Side-chain preferences of a nanobody against the Doc toxin

The nanobody covers a largely helical surface of Doc, the death on curing toxin from Pseudomonadota, where aromatic and aliphatic side chains lie among charged ones. All structures and binding effects described here are computed estimates, which only experiment could confirm.

Target sequence: MTSAVQWEKQAQADREAIFRYLYKEAGLAVASATDDRFVSMADILQDNPQAGVKAGKTEKQRKLVVPRFPFIIVYAVEEQVVRILRVLHTSRKIAGHYRKS

Starting nanobody: QVQLQESGGGLVQAGGSLRLSCAASGHTSRIIAIGWFRQAPGKEREFVGAIIWRFGPTSYADSVKDRFTISRDNAKNTVYLEMNNLKPEDTAVYYCAAMLNPTNLLRRPEAYDYWGQGTQVTVSS

Backbone model:
């Protein structure tokens, strides 16, 4: 059964913040490729909602490490929907960007 | 593949305002950026500003910074150039152009793959 993928508002805001940062620091090609990677990883979840590992205390929340990029996608699995909750940097300690549930 | 059509040009007095539109059609999902350029008689085509399609970052030439604003209507695949406090030296044919391959060369006409036909802006004293 294929799940629909929905980007929550905060995850869209995370993508925008990462894109603007990378555009400034590394240029348009890097920023574009990085966001394309986020989208392709989220698309994998349509047929593989269990691809990430459980994260936090809720039974529905999972995280998916983005290969070769220092980012994690945090998402929630529901019966027919995968909700993308956050896109977070793995090695930066920034208050409020990644939360334990 | 991508077609661009400018509109909104015309004659305006110095200190006035105009809004140009750039309507994009065709394979618009491939657009990486829209740039605005202008060309006065006897001069080379000059960068005015650009908007990145994804999330909308903008950049501007120093000569128009703080007077011109680029925005996008996501629903209509249309980019606007709002020009305020116009000066006679802003007189030119204004072109919009589409970049389909990401590059850091936003200010260079060679980075843009498709071009509109241009719209004349004339600013009188």
């Amino acid at each position: 059964m294929t799940s629909a993928v929905q980007w929550e508002k905060q995850a869209q805001a995370d993508r925008e913040a990462i894109f603007r940062y990378l555009y400034k620091e590394a240029g348009l090609a890097v920023a574009s490729a990085t966001d394309d990677r986020f989208v392709s990883m989220a698309d994998i979840l349509q047929d593989n909602p269990q691809a990430g590992v459980k994260a936090g205390k809720t039974e529905k929340q999972r995280k998916l490490v983005v290969p070769r990029f220092p980012f994690i996608i945090v998402y929630a699995v529901e019966e027919q929907v995968v909700r993308i909750l956050r896109v977070l940097h793995t090695s930066r300690k920034i208050a409020g960007h990644y939360r334990k549930s | 593949q991508v077609q661009l059509q400018e509109s909104g040009g015309g004659l305006v007095q110095a200190g006035g305002s105009l809004r140009l539109s750039c309507a994009a059609s065709g394979h618009t999902s491939r657009i990486i950026a829209i740039g605005w350029f202008r060309q006065a008689p006897g001069k080379e085509r000059e960068f005015v500003g650009a908007i990145i399609w994804r999330f909308g970052p903008t950049s501007y030439a120093d000569s128009v910074k703080d007077r011109f604003t680029i925005s996008r209507d996501n629903a209509k695949n249309t980019v606007y150039l709002e020009m305020n406090n116009l000066k006679p030296e802003d007189t030119a044919v204004y072109y919009c152009a589409a970049m389909l391959n990401p590059t850091n060369l936003l200010r260079r006409p060679e980075a843009y793959d498709y071009w509109g036909q241009g719209t004349q802006v004339t600013v009188s004293s």

Numbering is sequential along each chain and follows no antibody scheme. Initially, binder I52, F55 and P57 in CDR2 pack around target F19, while binder R54 forms salt bridges with target D35 and D36. Binder I32 in CDR1 and P102, N104 and L106 in CDR3 meet the stretch from target Y23 to A29. Edits are always to the binder, and each variant is compared with the parent sequence, the best design up to that point.

1. With R54K+P57I+T103S in place, the binder is predicted to outbind the parent sequence. Lysine keeps the salt bridges to target D35 and D36, although it loses the hydrogen bond to the target S32 backbone and sits near the like-charged target R15. Isoleucine packs on target F19 and R20 but leaves Y23, and serine, like threonine, only grazes target L28. Binder F55 also loses its backbone hydrogen bond to target R20. These contacts do not explain the gain, but all three edits are carried forward.

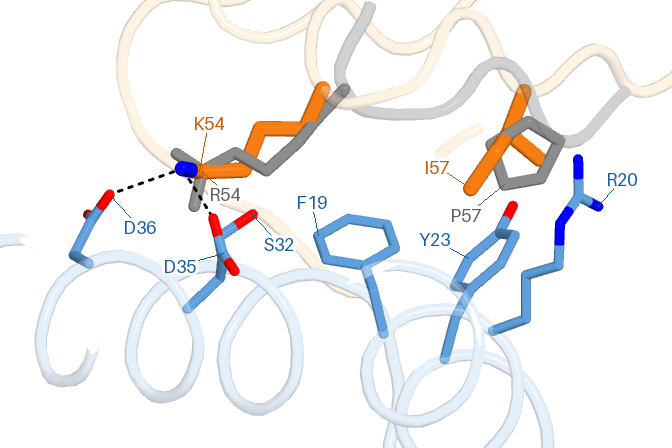
R54K and P57I near target F19, R20, D35 and D36, with old side chains gray, new ones orange and target residues blue. Each close-up shows one of several predicted models, with close polar atoms joined by dashes; some don't hold up in repeat predictions, and the text doesn't count them.

2. Introducing K54R+I57L+L106Y is expected to lower binding. Arginine regains the hydrogen bond to the target S32 backbone, leucine keeps isoleucine's partners, and tyrosine packs on target Y23, which binder L106 only brushed. The apparently richer contacts leave the loss unexplained, and the parent stands.

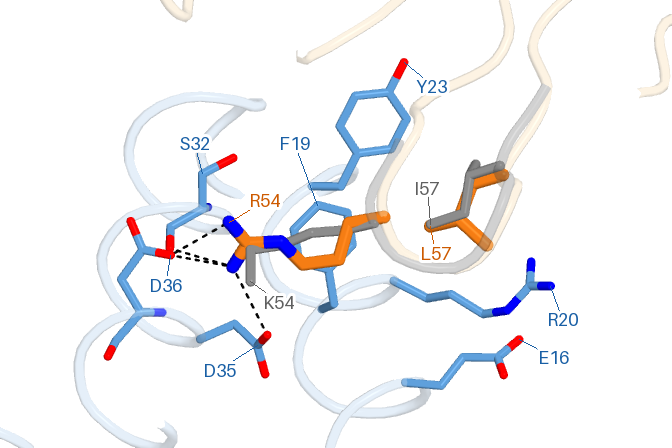
K54R and I57L beside target F19, R20, S32, D35 and D36.

3. The grip of the F55Y+I57Q+L106V variant is predicted to loosen. Tyrosine retains target E16 and F19 and makes a backbone hydrogen bond to R20, but gives up packing on R15 and D35. Glutamine adds a contact with target Y23, and valine settles on target L28. More polar side chains around target F19 may be the cost.

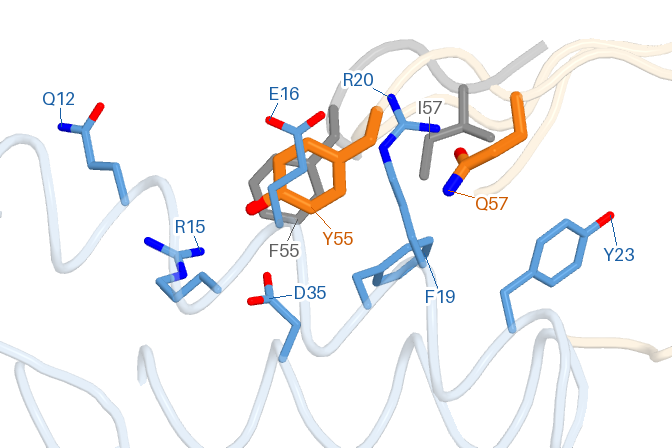
F55Y and I57Q with target R15, E16, F19, R20 and Y23.

4. The predicted annotation for F55M+I57E+L106V is strongly affinity-reducing. No reliable binding geometry emerges, so the new contacts are unknown. The variant removes the ring that lies against target R15, E16, F19 and D35, and puts a charge where isoleucine packs on F19. Either could be disruptive.

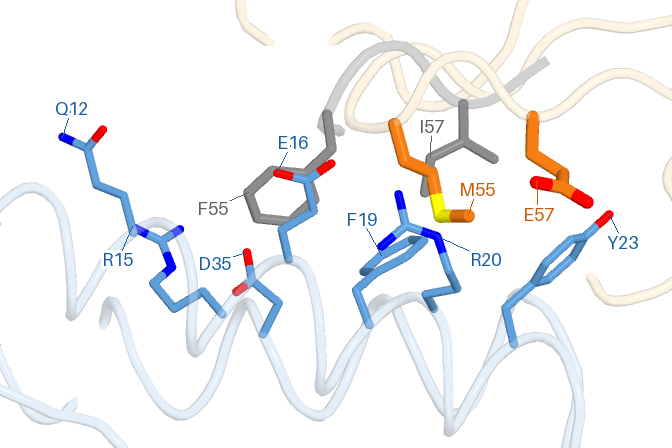
F55M and I57E with target R15, E16, F19, R20 and D35.

5. Once F55M+I57H+N104S is considered, binding is expected to decrease sharply, and the binder's placement is again uncertain. Besides losing the ring at 55 and the aliphatic side chain at 57, it shortens binder N104, which in the parent hydrogen-bonds to the backbone of target L28 and A29.

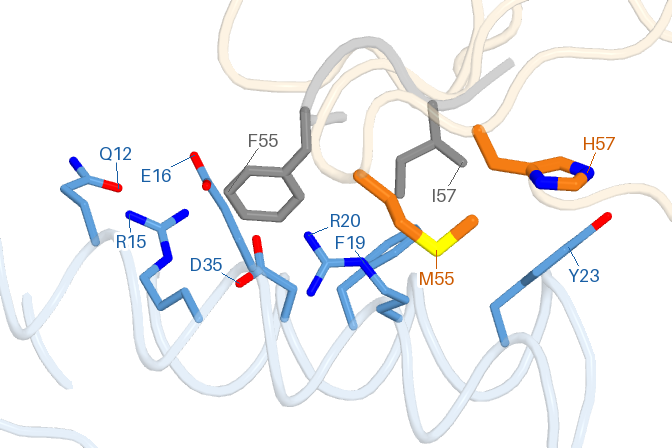
F55M and I57H near target E16, F19, R20 and Y23.

6. With F55R+S59N in place, the modelled binder underperforms the parent by a wide margin and finds no dependable orientation. Binder S59 only skims target Y23, so suspicion falls on position 55, where a flexible cation replaces a hydrophobic ring beside the positive target R15.

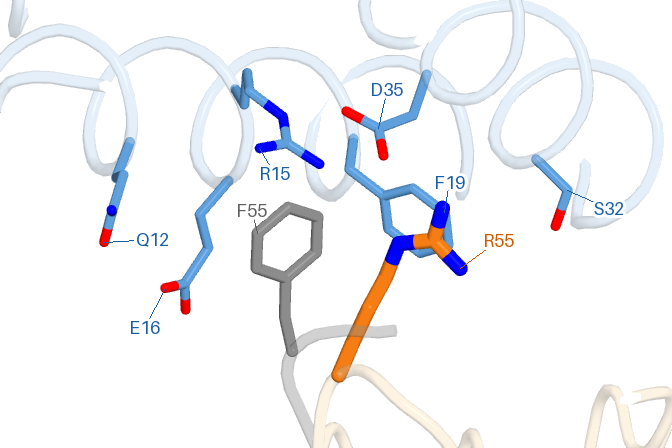
F55R, laid onto the parent's pose, with target R15, E16, F19 and D35.

7. Introducing F55P+I57M is predicted to lower binding greatly, leaving the complex poorly defined. Methionine keeps position 57 hydrophobic, but proline has little of phenylalanine's reach toward target F19 and constrains the CDR2 backbone, making it the likelier cause.

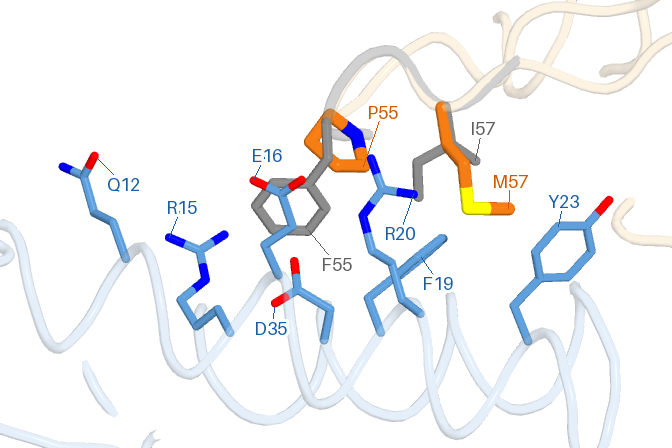
F55P and I57M, laid onto the parent's pose, with target E16, F19 and R20.

8. The grip of the L105P+R107S variant is predicted to tighten. Neither CDR3 position holds a persistent target contact before or after, but binder P102 gains packing on target L28. The effect may be indirect, perhaps because proline restricts the loop's shape, though the edits cannot be separated. Both enter the parent sequence.

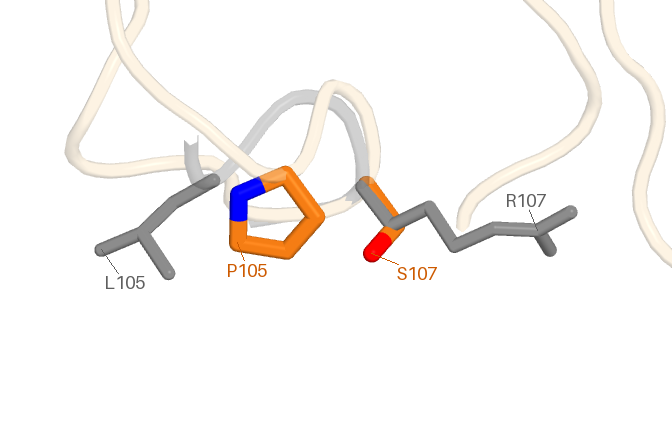
L105P and R107S, with the parent laid onto the variant's pose and no target residue close enough to draw.

9. The predicted annotation for I32V+A111K+D113N is roughly affinity-neutral. Valine in CDR1 packs on target L28 as isoleucine does, suggesting that the extra carbon is dispensable. The CDR3 edits make the binder more positive without engaging the target. The parent is retained.

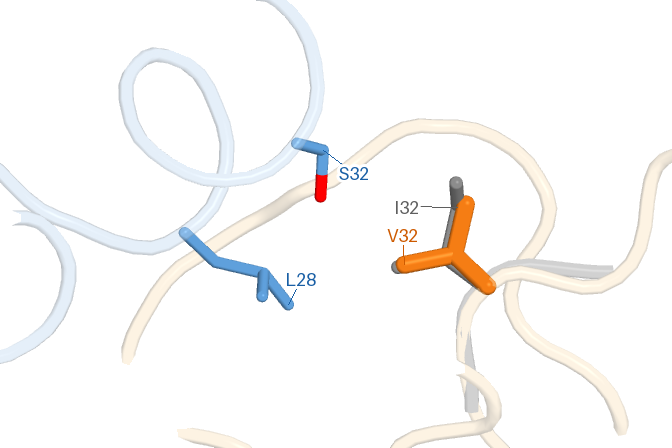
Binder I32V beside target L28 and S32.

10. Once F55L+L106R is considered, binding is expected to fall steeply, and no trustworthy arrangement of the complex is found. Leucine is hydrophobic but lacks a flat ring to lay against target F19 and its neighbours. Arginine may contribute too, bringing charge to a position bordering target Y23 and L28.

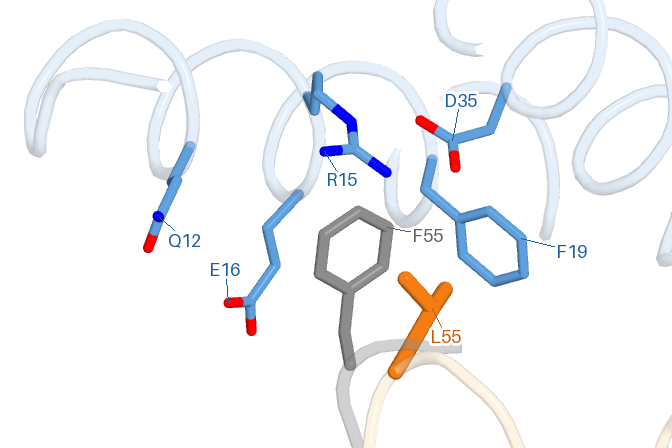
F55L, laid onto the parent's pose, with target R15, E16, F19 and D35.

11. With R30N+A111K+D113N in place, the binder is predicted to roughly match the parent, which stays unchanged. Neither position 30 in CDR1 nor the two CDR3 positions touch the target consistently, before or after, which may be why these changes of charge are tolerated.

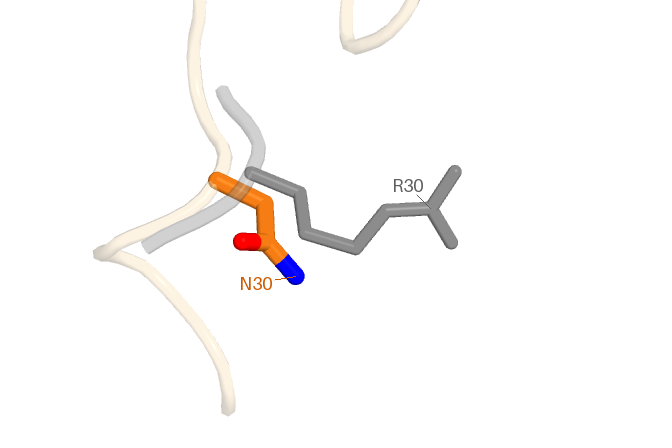
R30N, with no target residue close enough to draw.

12. Introducing K54P+P102T is expected to lower binding substantially. Proline at 54 still touches target F19 but forfeits the salt bridges to D35 and D36. Threonine preserves packing on target L28 and A29, yet binder N104 loses its hydrogen bond to the L28 backbone. Polar anchors thus disappear from both loops, plausibly explaining the large drop.

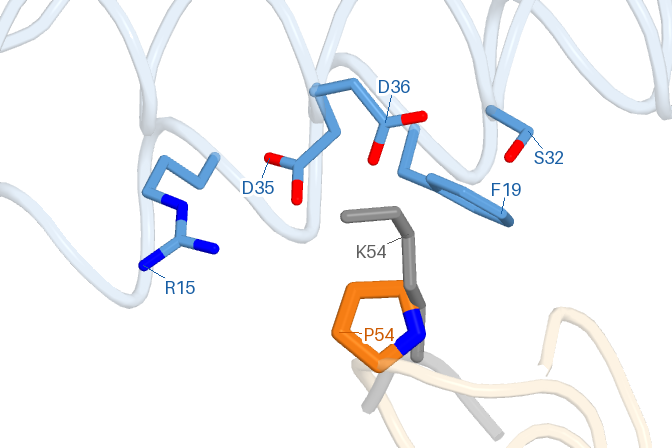
K54P with target R15, F19, D35 and D36.

13. The grip of the I52D+F55L+P102S variant is predicted to loosen drastically, and its position on the target is unresolved. Binder I52 ordinarily nestles among target F19, Y23 and L28, where a carboxylate would probably be costly to bury. The ring at 55 and the proline against target L28 and A29 are also gone, so no single edit can be blamed.

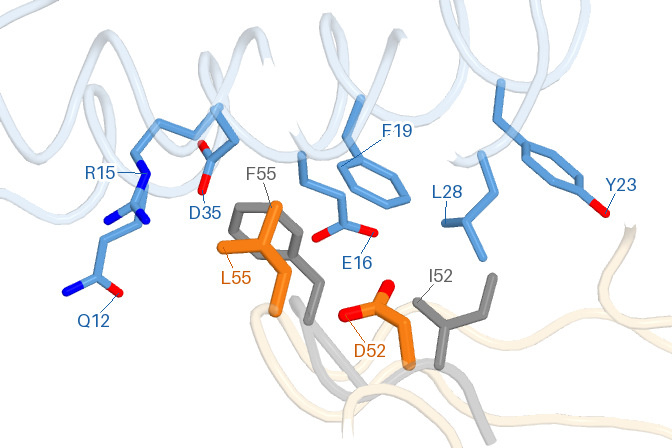
I52D and F55L with target E16, F19, Y23 and L28.

14. The predicted annotation for K54R+P105L is affinity-reducing. Arginine keeps the salt bridges and adds packing and a backbone hydrogen bond at target S32, while position 105 still makes no lasting contact. The contacts do not account for the decline. Both edits undo parts of earlier gains, and either could be responsible.

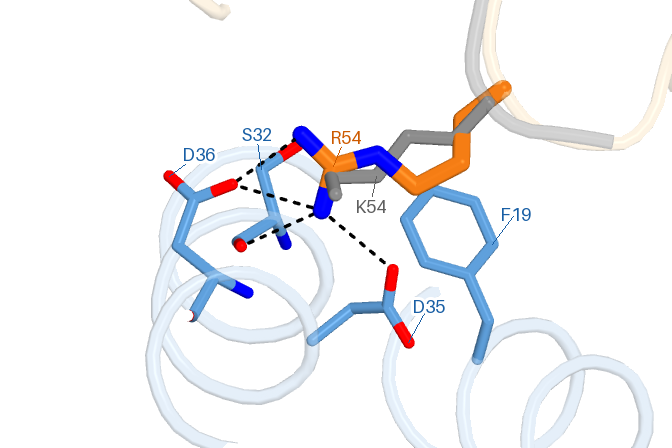
K54R beside target F19, S32, D35 and D36.

15. Once I52L+S103D+N104I is considered, binding is expected to decrease markedly. Leucine retains target F19, Y23 and L28, and aspartate grazes target A29 where serine grazed L28. The clearest change is at 104, where isoleucine cannot reproduce the amide's hydrogen bond to the target L28 backbone and loses stable contact altogether. That is a likely cause, though not an isolated one.

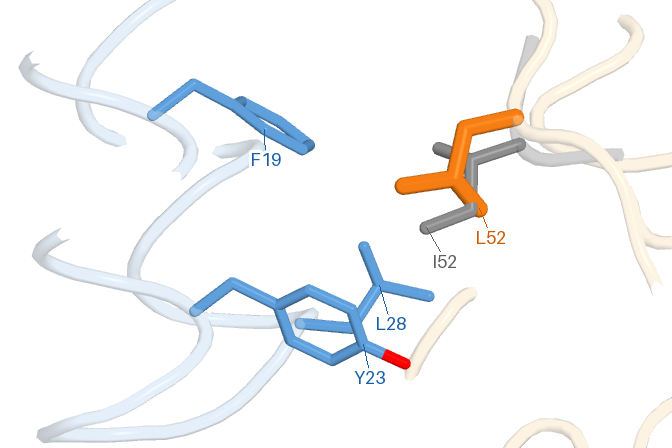
I52L among target F19, Y23 and L28.

16. With I32V+W53R+D113N in place, the binder is predicted to outbind the parent. Valine preserves packing on target L28, and positions 53 and 113 remain without sustained contact. Because I32V and D113N were neutral alongside A111K in variant 9, W53R in CDR2 is the likeliest contributor, although no direct contact explains it. All three edits are carried forward.

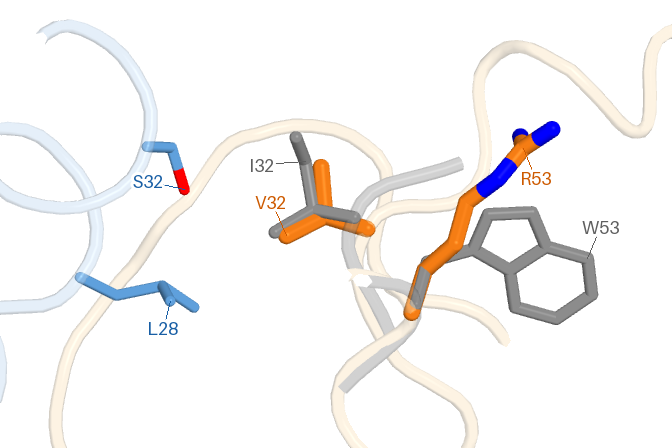
Binder I32V and W53R, with target L28 and S32.

17. Introducing K54N+F55Y is expected to lower binding. Tyrosine keeps phenylalanine's packing and adds hydrogen bonds to target R15 and D35. Neutral asparagine, however, loses the salt bridges to target D35 and D36 and touches only F19, while binder V32 loses its packing on target L28. The new hydrogen bonds seem not to offset these losses, and the parent is kept.

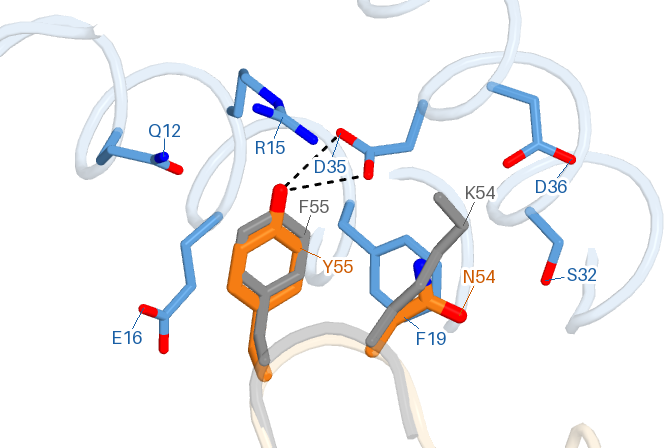
K54N and F55Y with target R15, F19, D35 and D36.

The best design overall is variant 16, which carries I32V+W53R+R54K+P57I+T103S+L105P+R107S+D113N. It has a confidently modelled interface and is predicted to bind far better than the starting nanobody.

Final sequence: QVQLQESGGGLVQAGGSLRLSCAASGHTSRIVAIGWFRQAPGKEREFVGAIIRKFGITSYADSVKDRFTISRDNAKNTVYLEMNNLKPEDTAVYYCAAMLNPSNPLSRPEAYNYWGQGTQVTVSS

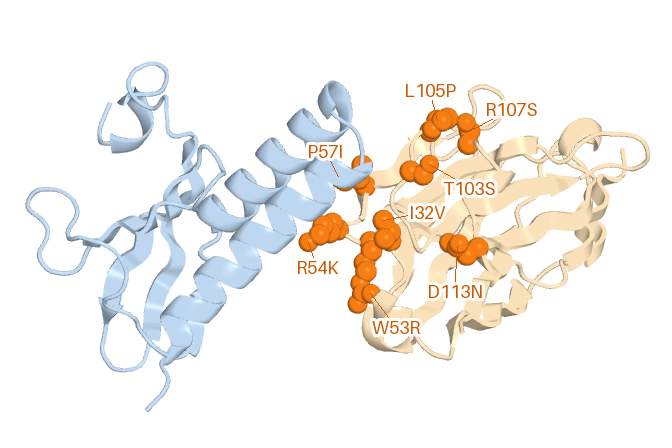
The final complex, with the target pale blue, the binder pale orange and side chains that differ from the start as orange spheres.

Against this surface, the predictions favor a hydrophobic CDR2 cluster around target F19, with phenylalanine at binder position 55 and isoleucine at 52 and 57. They favor a positive side chain at 54 facing target D35 and D36, preferably lysine. Around target L28, they favor valine or isoleucine at binder position 32, proline at 102, and asparagine at 104 to hydrogen-bond with the target backbone. Binder R53, P105 and S107 accompany predicted gains without steady contacts of their own. Although these preferences all come from combined edits, the changes to avoid are those that remove the charge at 54, make 52 or 57 polar, or replace the amide at 104. Above all, the predictions disfavor losing the aromatic ring at 55, since no variant lacking it has a well-defined complex.